Mutants of a minibinder against a Tenacibaculum peptidase C39 family protein

Target, a peptidase C39 family protein from Tenacibaculum: MDSLRKHRENEESKEFAETQSITFIPQPFNSMLCGQACLAMIMGKTINEICKDLGKDWSTCIQSDIMPFLNRNGYKTRLIKGVDIDFDEVPNSSIIRIAYPNEKAHFIIKSETKYIDPDYGIIQEVKANRKITHYLTYAKKTQ

Starting binder, 81 residues: NKLTFDETLTILMNEFRARALAAGETELFIEVYDIAKAFLRNGDTDMARLYRPLEAIAAKYPGSEAMDIFLAKVREAVRNQ

This is the structural model for those sequences.
């Protein structure tokens, strides 16, 4: 067994952040802070701290707000945009943007094969009439 | 100053979520949440009209302390509107 190959594989595995344990942080009822709540849960901060650091206490955009914020805070991210994305296709450690007719888009987290919704809490499945428009994988960079 | 319908509902829903989820009553919470969101979406500010479907949901989940407290607070809000 090549010990140098085993060592490099271990370092590459460390570059993928460990699956984070997420503590649920609800957004205030009927707020526009679902993106900030997702960031708060990922980063272990309060929603107010995220709003302050982001400079935004209103609805966020996954590409122009959420992704750059994670990137500048030590996360490696990848944004996937598309149609007909199945929830099962989304990897763990992702922020998911969902939309459905007559309502604004909403953000949830997929973690440990469950969904964490800033409105509903930890759920096993999302309502069938909601469609994924984007998902953003995130992984904390190791030092 | 007296709280608006939206402000009152927000306070009650935040408190209810905390109690219901701590008790593992996710299905109950989802049903109540969906009713509350429908009222806000439709601009319906009548607490008495809100109480009726909540009472029907409560009948499906007998013994929920979270729901009992929530309904009592909604009844108080009806009396104060």
């Amino acid at each position: 067994m090549d010990s140098l190959r085993k060592h490099r594989e271990n370092e590459e595995s460390k570059e993928f952040a460990e699956t984070q344990s997420i503590t649920f942080i609800p957004q205030p009822f009927n707020s526009m802070l679902c993106g900030q709540a997702c960031l708060a849960m990922i980063m272990g901060k309060t929603i107010n701290e995220i709003c302050k650091d982001l400079g935004k206490d209103w609805s966020t955009c996954i590409q122009s707000d959420i992704m750059p914020f994670l990137n500048r805070n030590g996360y490696k991210t990848r944004l996937i945009k598309g149609v007909d994305i199945d929830f099962d296709e989304v990897p763990n450690s992702s922020i998911i943007r969902i939309a459905y007719p007559n309502e604004k888009a909403h953000f949830i987290i997929k973690s440990e094969t469950k969904y964490i919704d800033p409105d509903y809490g930890i759920i096993q499945e999302v309502k069938a009439n909601r469609k994924i428009t984007h998902y953003l994988t995130y992984a904390k960079k190791t030092q | 100053n007296k709280l608006t319908f939206d402000e009152t509902l927000t306070i009650l829903m935040n408190e209810f979520r905390a109690r219901a989820l701590a008790a593992g009553e996710t299905e109950l919470f989802i049903e109540v949440y969906d009713i509350a969101k429908a009222f806000l979406r439709n601009g319906d500010t009548d607490m008495a009209r809100l109480y009726r479907p909540l009472e029907a949901i409560a009948a499906k989940y007998p013994g929920s302390e979270a729901m009992d407290i929530f309904l009592a607070k909604v009844r108080e809000a009806v009396r104060n509107q």

All structures and binding outcomes described here are computed, not measured.

1. For F29V, the predicted binding verdict is strongly favorable. In binder helix 2, valine packs against target Y120, as phenylalanine did. Binder R17 and K37 gain salt bridges to target D119 and binder L21 reaches target Y120, while binder Y33 and D34 lose hydrogen bonds. The smaller side chain may let the helices settle more closely. This mutant becomes the running best.

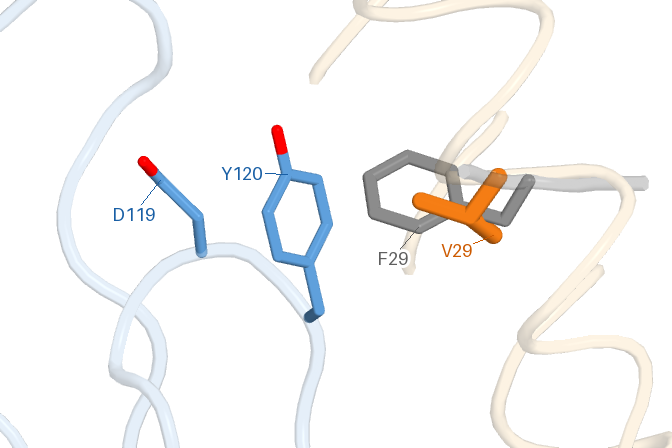
Binder F29V near target D119 and Y120, with the old side chain gray, the new one orange and target residues blue. Dashes in these pictures mark polar contacts in a single prediction; the text counts only contacts that most of the models share.

2. With N14V+L40A, predicted association is strongly disfavored relative to the running best. In helix 1, valine cannot keep asparagine's hydrogen bond to the backbone of target F29. In helix 2, alanine gives up leucine's packing on target F29 and N30. Either loss could loosen the hold on this loop.

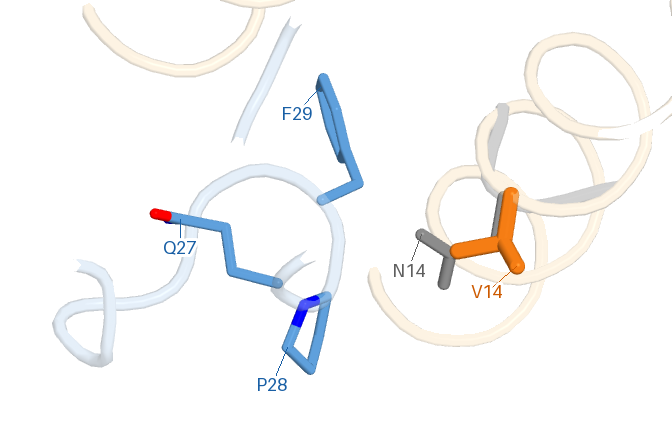
Binder N14V beside target Q27, P28 and F29.

3. Modelled binding by the T10A+N14D+L40V mutant surpasses that of the running best. Binder A10 and V40 still pack on target F29, and D14 keeps the backbone hydrogen bond. Binder D34 regains its bond to target Y120, while binder R17 trades its salt bridge for a hydrogen bond to the backbone of target P118. No single mutation can be credited, and all three are carried forward.

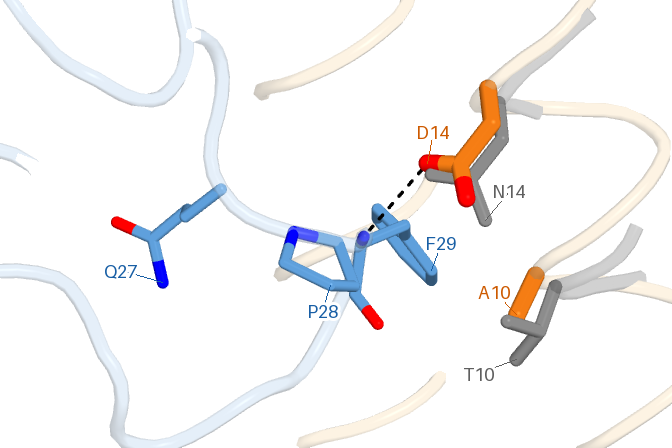
Binder N14D and T10A beside target Q27, P28 and F29.

4. In predicted binding, M13F+R17L is a large step backward from the running best. In helix 1, M13 packed on target F29, while R17 lay against target P26 and hydrogen-bonded to the backbone of Q27, P118 and D119. Leucine cannot supply those bonds, a plausible cause, but the mutant's placement is too uncertain to assign new contacts.

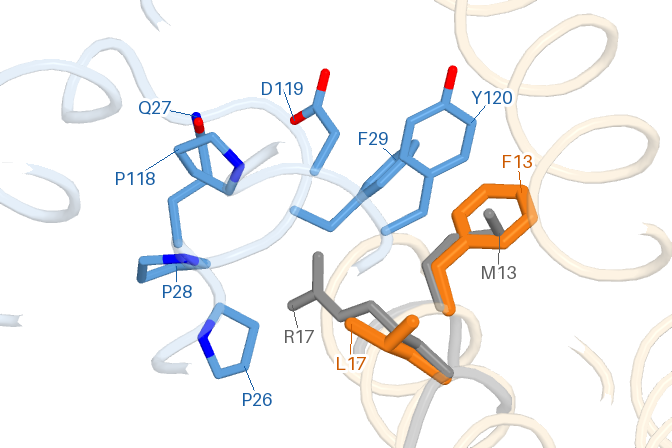
Binder R17L and M13F with target P26 to F29 and P118 to Y120.

5. Here M13R+R17V+K37R sharply lowers predicted binding. The binder shifts on the target: R13 rests on target P28 instead of F29, and V17 only grazes target P26. In helix 2, R37 keeps lysine's salt bridge to target D119 and adds packing on F29 and Y120. These gains apparently cannot offset the lost backbone bonds of binder R17 and D14.

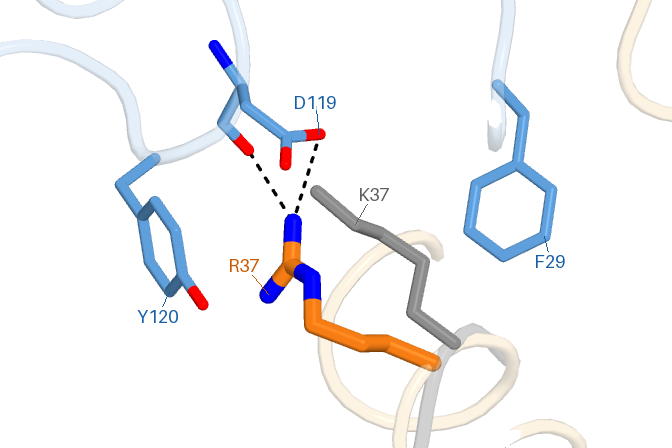
Binder K37R near target F29, D119 and Y120, with the old binder laid onto the new pose.

6. The expected outcome of R17F+L21N is a large loss of binding. Phenylalanine cannot donate arginine's hydrogen bonds, and polar asparagine seems a poor substitute for the helix 1 leucine that packed on target F24. No reliable binding arrangement emerges, so both explanations are inferences from the old contacts.

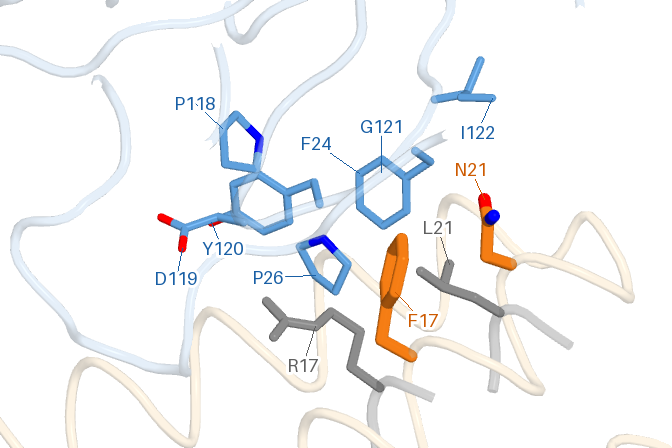
Binder R17F and L21N with target F24, P26 and P118 to I122.

7. For L9W+R41Y, the computed verdict is strongly unfavorable. In helix 1, tryptophan packs on target F29, as leucine did. In helix 2, tyrosine forfeits arginine's salt bridge to target E103 and merely brushes N102. The lost charge pair or the added bulk could be responsible.

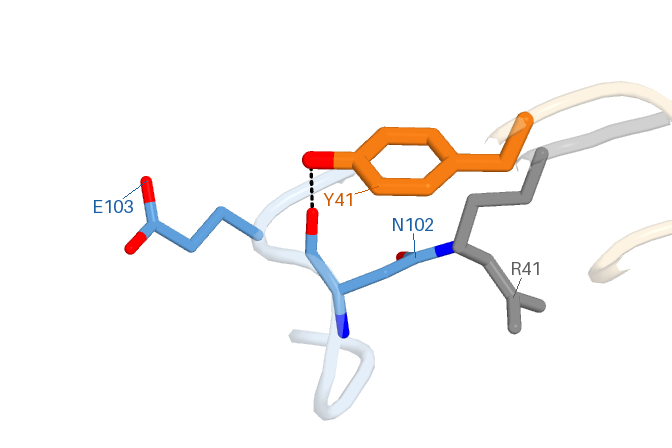
Binder R41Y near target N102 and E103.

8. With D34A+A36N, modelled association is strongly disfavored relative to the running best. Both sit in helix 2. A34 loses aspartate's hydrogen bond to target Y120 and its salt bridge to target K127. Binder N36 still packs on target F29, but puts a polar amide against a ring that probably prefers alanine's methyl group.

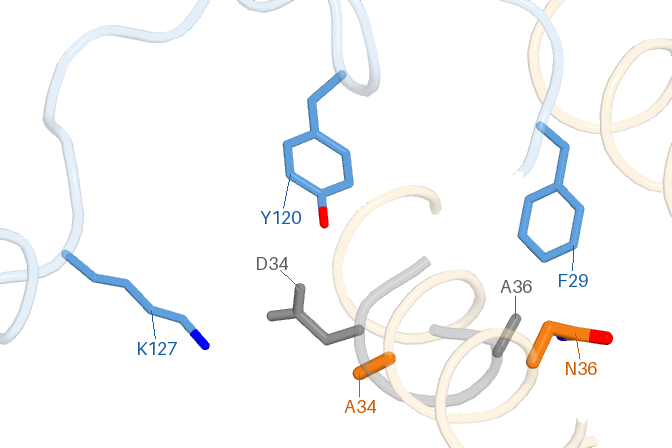
Binder D34A and A36N with target F29, Y120 and K127.

9. Predicted binding by the L9M+A10W mutant trails that of the running best. Both helix 1 positions still pack on target F29, and W10 also reaches target P28. Binder K37 gains a hydrogen bond to target Y120, while binder R17 loses the one to target P118. These contacts do not clearly explain the decline.

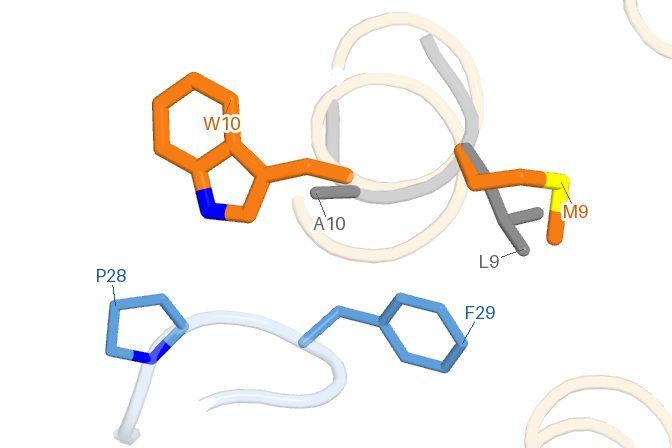
Binder A10W and L9M beside target P28 and F29.

10. In computed binding, M13I+I30L is a step backward from the running best. Binder I13 keeps the packing on target F29, and L30, in helix 2, keeps that on target Y120. However, binder R17 and D34 lose hydrogen bonds to target P118 and Y120, respectively, although binder K37 gains one. Side-chain shape may matter even when hydrophobicity is preserved.

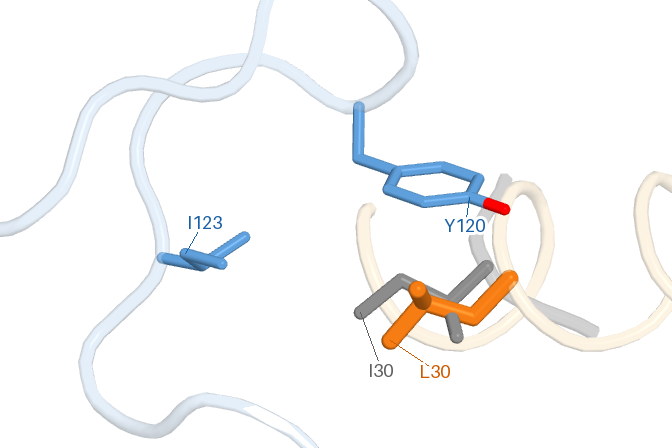
Binder I30L beside target Y120 and I123.

11. Here R17N+I30W+Y33T greatly lowers expected binding. Binder N17 appears too short to reproduce arginine's backbone bonds. In helix 2, T33 keeps tyrosine's contact with target Y120 but loses target F29 and D119, and binder R41 loses its salt bridge. Binder W30 extends to target I123, evidently without compensating.

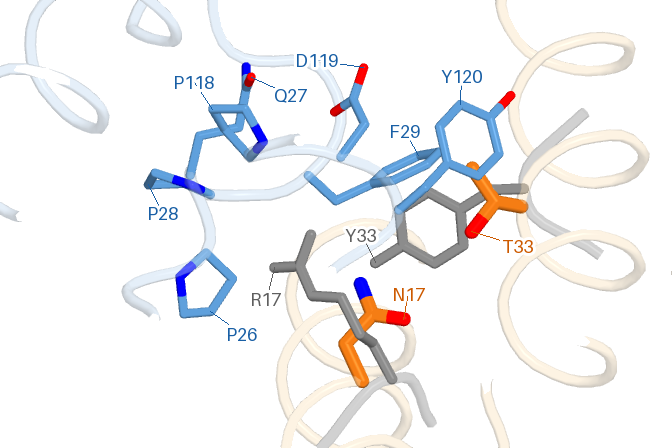
Binder R17N and Y33T with target P26 to F29 and P118 to Y120.

12. The predicted outcome of D34Y+V40A is a loss of binding. Binder Y34 makes no lasting contact in place of aspartate's bonds to target Y120 and K127, and A40 only skims target F29, where valine packed. Binder R17 and R41 also lose polar contacts. The result fits a preference for an acid at 34, more bulk than alanine at 40, or both.

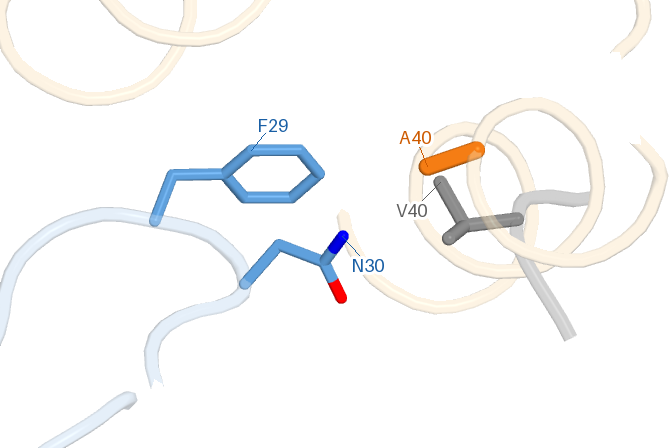
Binder V40A beside target F29 and N30.

13. For I30T+K37Q, the modelled verdict is strongly unfavorable. Binder T30 still touches target Y120, with less hydrophobic surface. Binder Q37 packs on target F29, hydrogen-bonds to D119 and Y120, and removes a like charge near target R130, but it cannot form lysine's salt bridge to D119. That charge pair may be worth more than its neutral replacements.

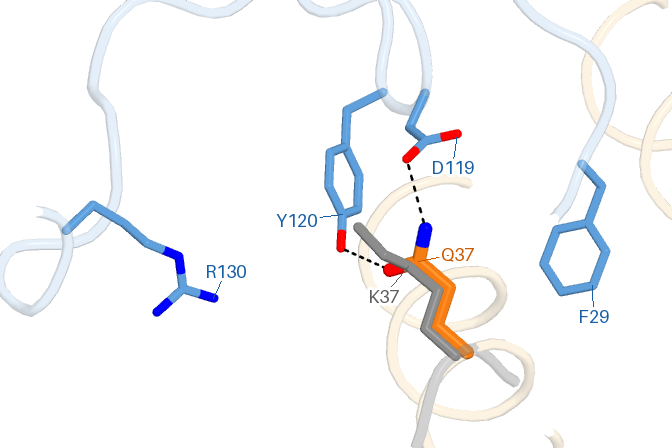
Binder K37Q with target F29, D119, Y120 and R130.

14. With Y33F+N80Q, predicted association is favored over the running best. Binder F33 packs on target F29, D119 and Y120, as tyrosine did, and binder K37 gains a hydrogen bond to Y120 while binder R17 loses the one to target P118. The tyrosine hydroxyl had lost its bond to target D119 in mutant 1, so removing it may spare the cost of burying an unpaired polar group. Position 80, in helix 4, has no stable target contact before or after, but its effect is not isolated. Both mutations are carried forward.

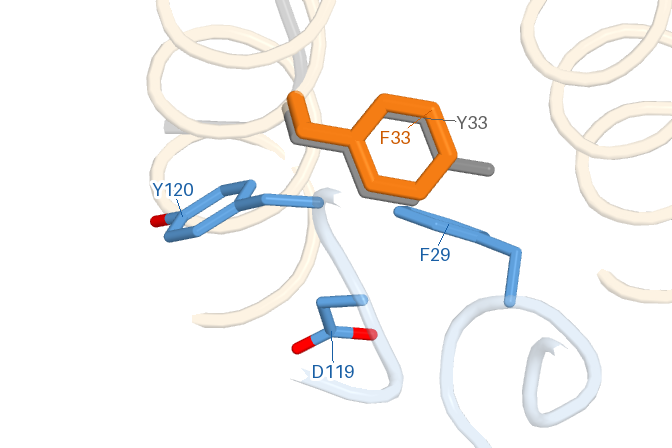
Binder Y33F with target F29, D119 and Y120.

15. Computed binding by the L9F+A10E+I30L mutant falls far behind that of the running best. Binder F9 and L30 retain their packing on target F29 and Y120, respectively, but charged E10 largely loses alanine's contact with the F29 ring. Binder D34 loses its bond to target Y120, as it did with I30L in mutant 10. A regained salt bridge from binder R17 and added packing by binder L21 seem insufficient to compensate.

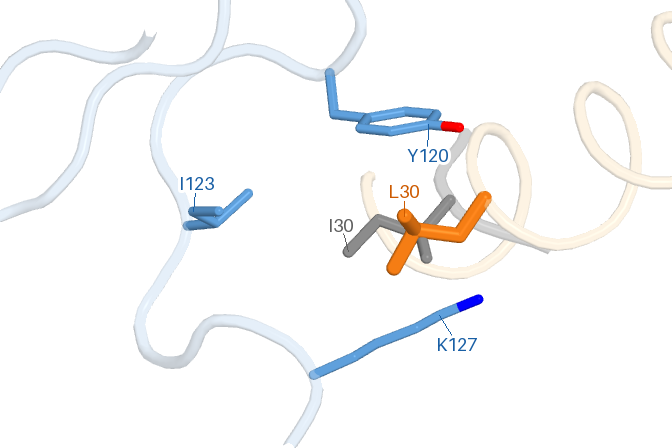
Binder I30L with target Y120, I123 and K127.

16. In expected binding, M13L+D34L is a step backward from the running best. Binder L13 packs on target F29 as methionine did, but binder L9 loses that contact. Binder L34 forms nothing lasting to replace aspartate's bonds to target Y120 and K127, a likely contributor even though binder L21 gains packing on Y120.

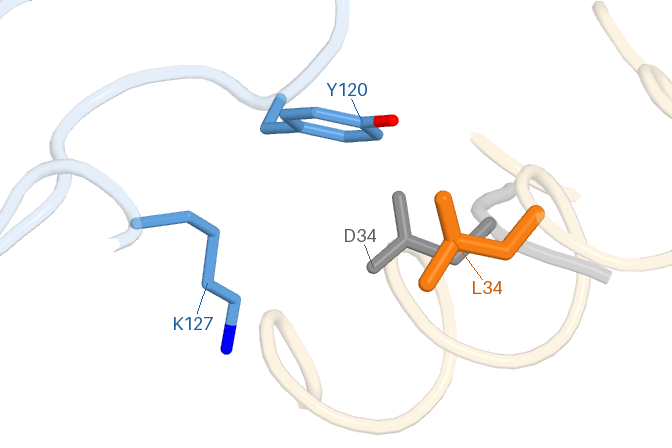
Binder D34L near target Y120 and K127.

The best design overall is mutant 14, which carries T10A+N14D+F29V+Y33F+L40V+N80Q. It has a confidently modelled interface and is predicted to bind far better than the starting binder.

Final binder: NKLTFDETLAILMDEFRARALAAGETELVIEVFDIAKAFVRNGDTDMARLYRPLEAIAAKYPGSEAMDIFLAKVREAVRQQ

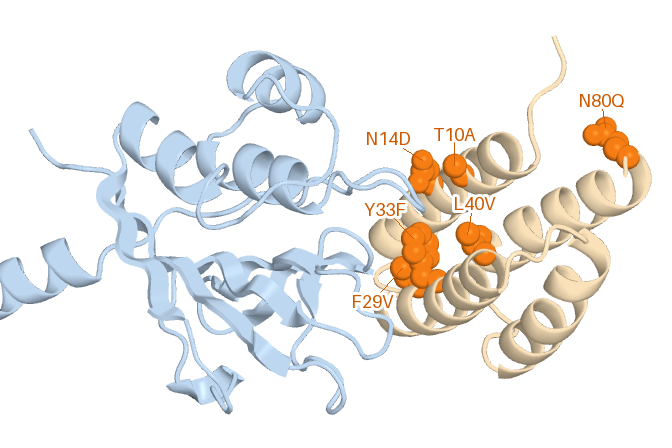
The final complex, with the target pale blue, the binder pale orange and side chains that differ from the start as orange spheres.

The predictions favor a binder that surrounds two aromatic residues of the target, F29 in a loop and Y120 in a strand. Binder L9, A10, M13, F33, A36 and V40 form a nonpolar surface for target F29, while binder V29, I30 and F33 meet target Y120 and binder L21 covers target F24. Only the preference for valine over phenylalanine at binder position 29 rests on a single mutation; the others are inferred from combinations.

Around this packing, the predictions favor specific polar side chains on the binder: arginine at 17 for the backbone of target Q27 and D119, a hydrogen-bonding residue such as aspartate at 14 for the backbone of target F29, aspartate at 34 for target Y120 and K127, and lysine at 37 for target D119.

Above all, the predictions argue against replacing binder R17, since every mutant lacking it fares far worse. They also discourage removing the charges at binder positions 34 and 37, placing large aromatics at 9, 10 or 13, introducing E10 or N36 against target F29, and shrinking position 40 to alanine. Even conservative replacements of binder M13 and I30 appear only in mutants predicted to bind less well.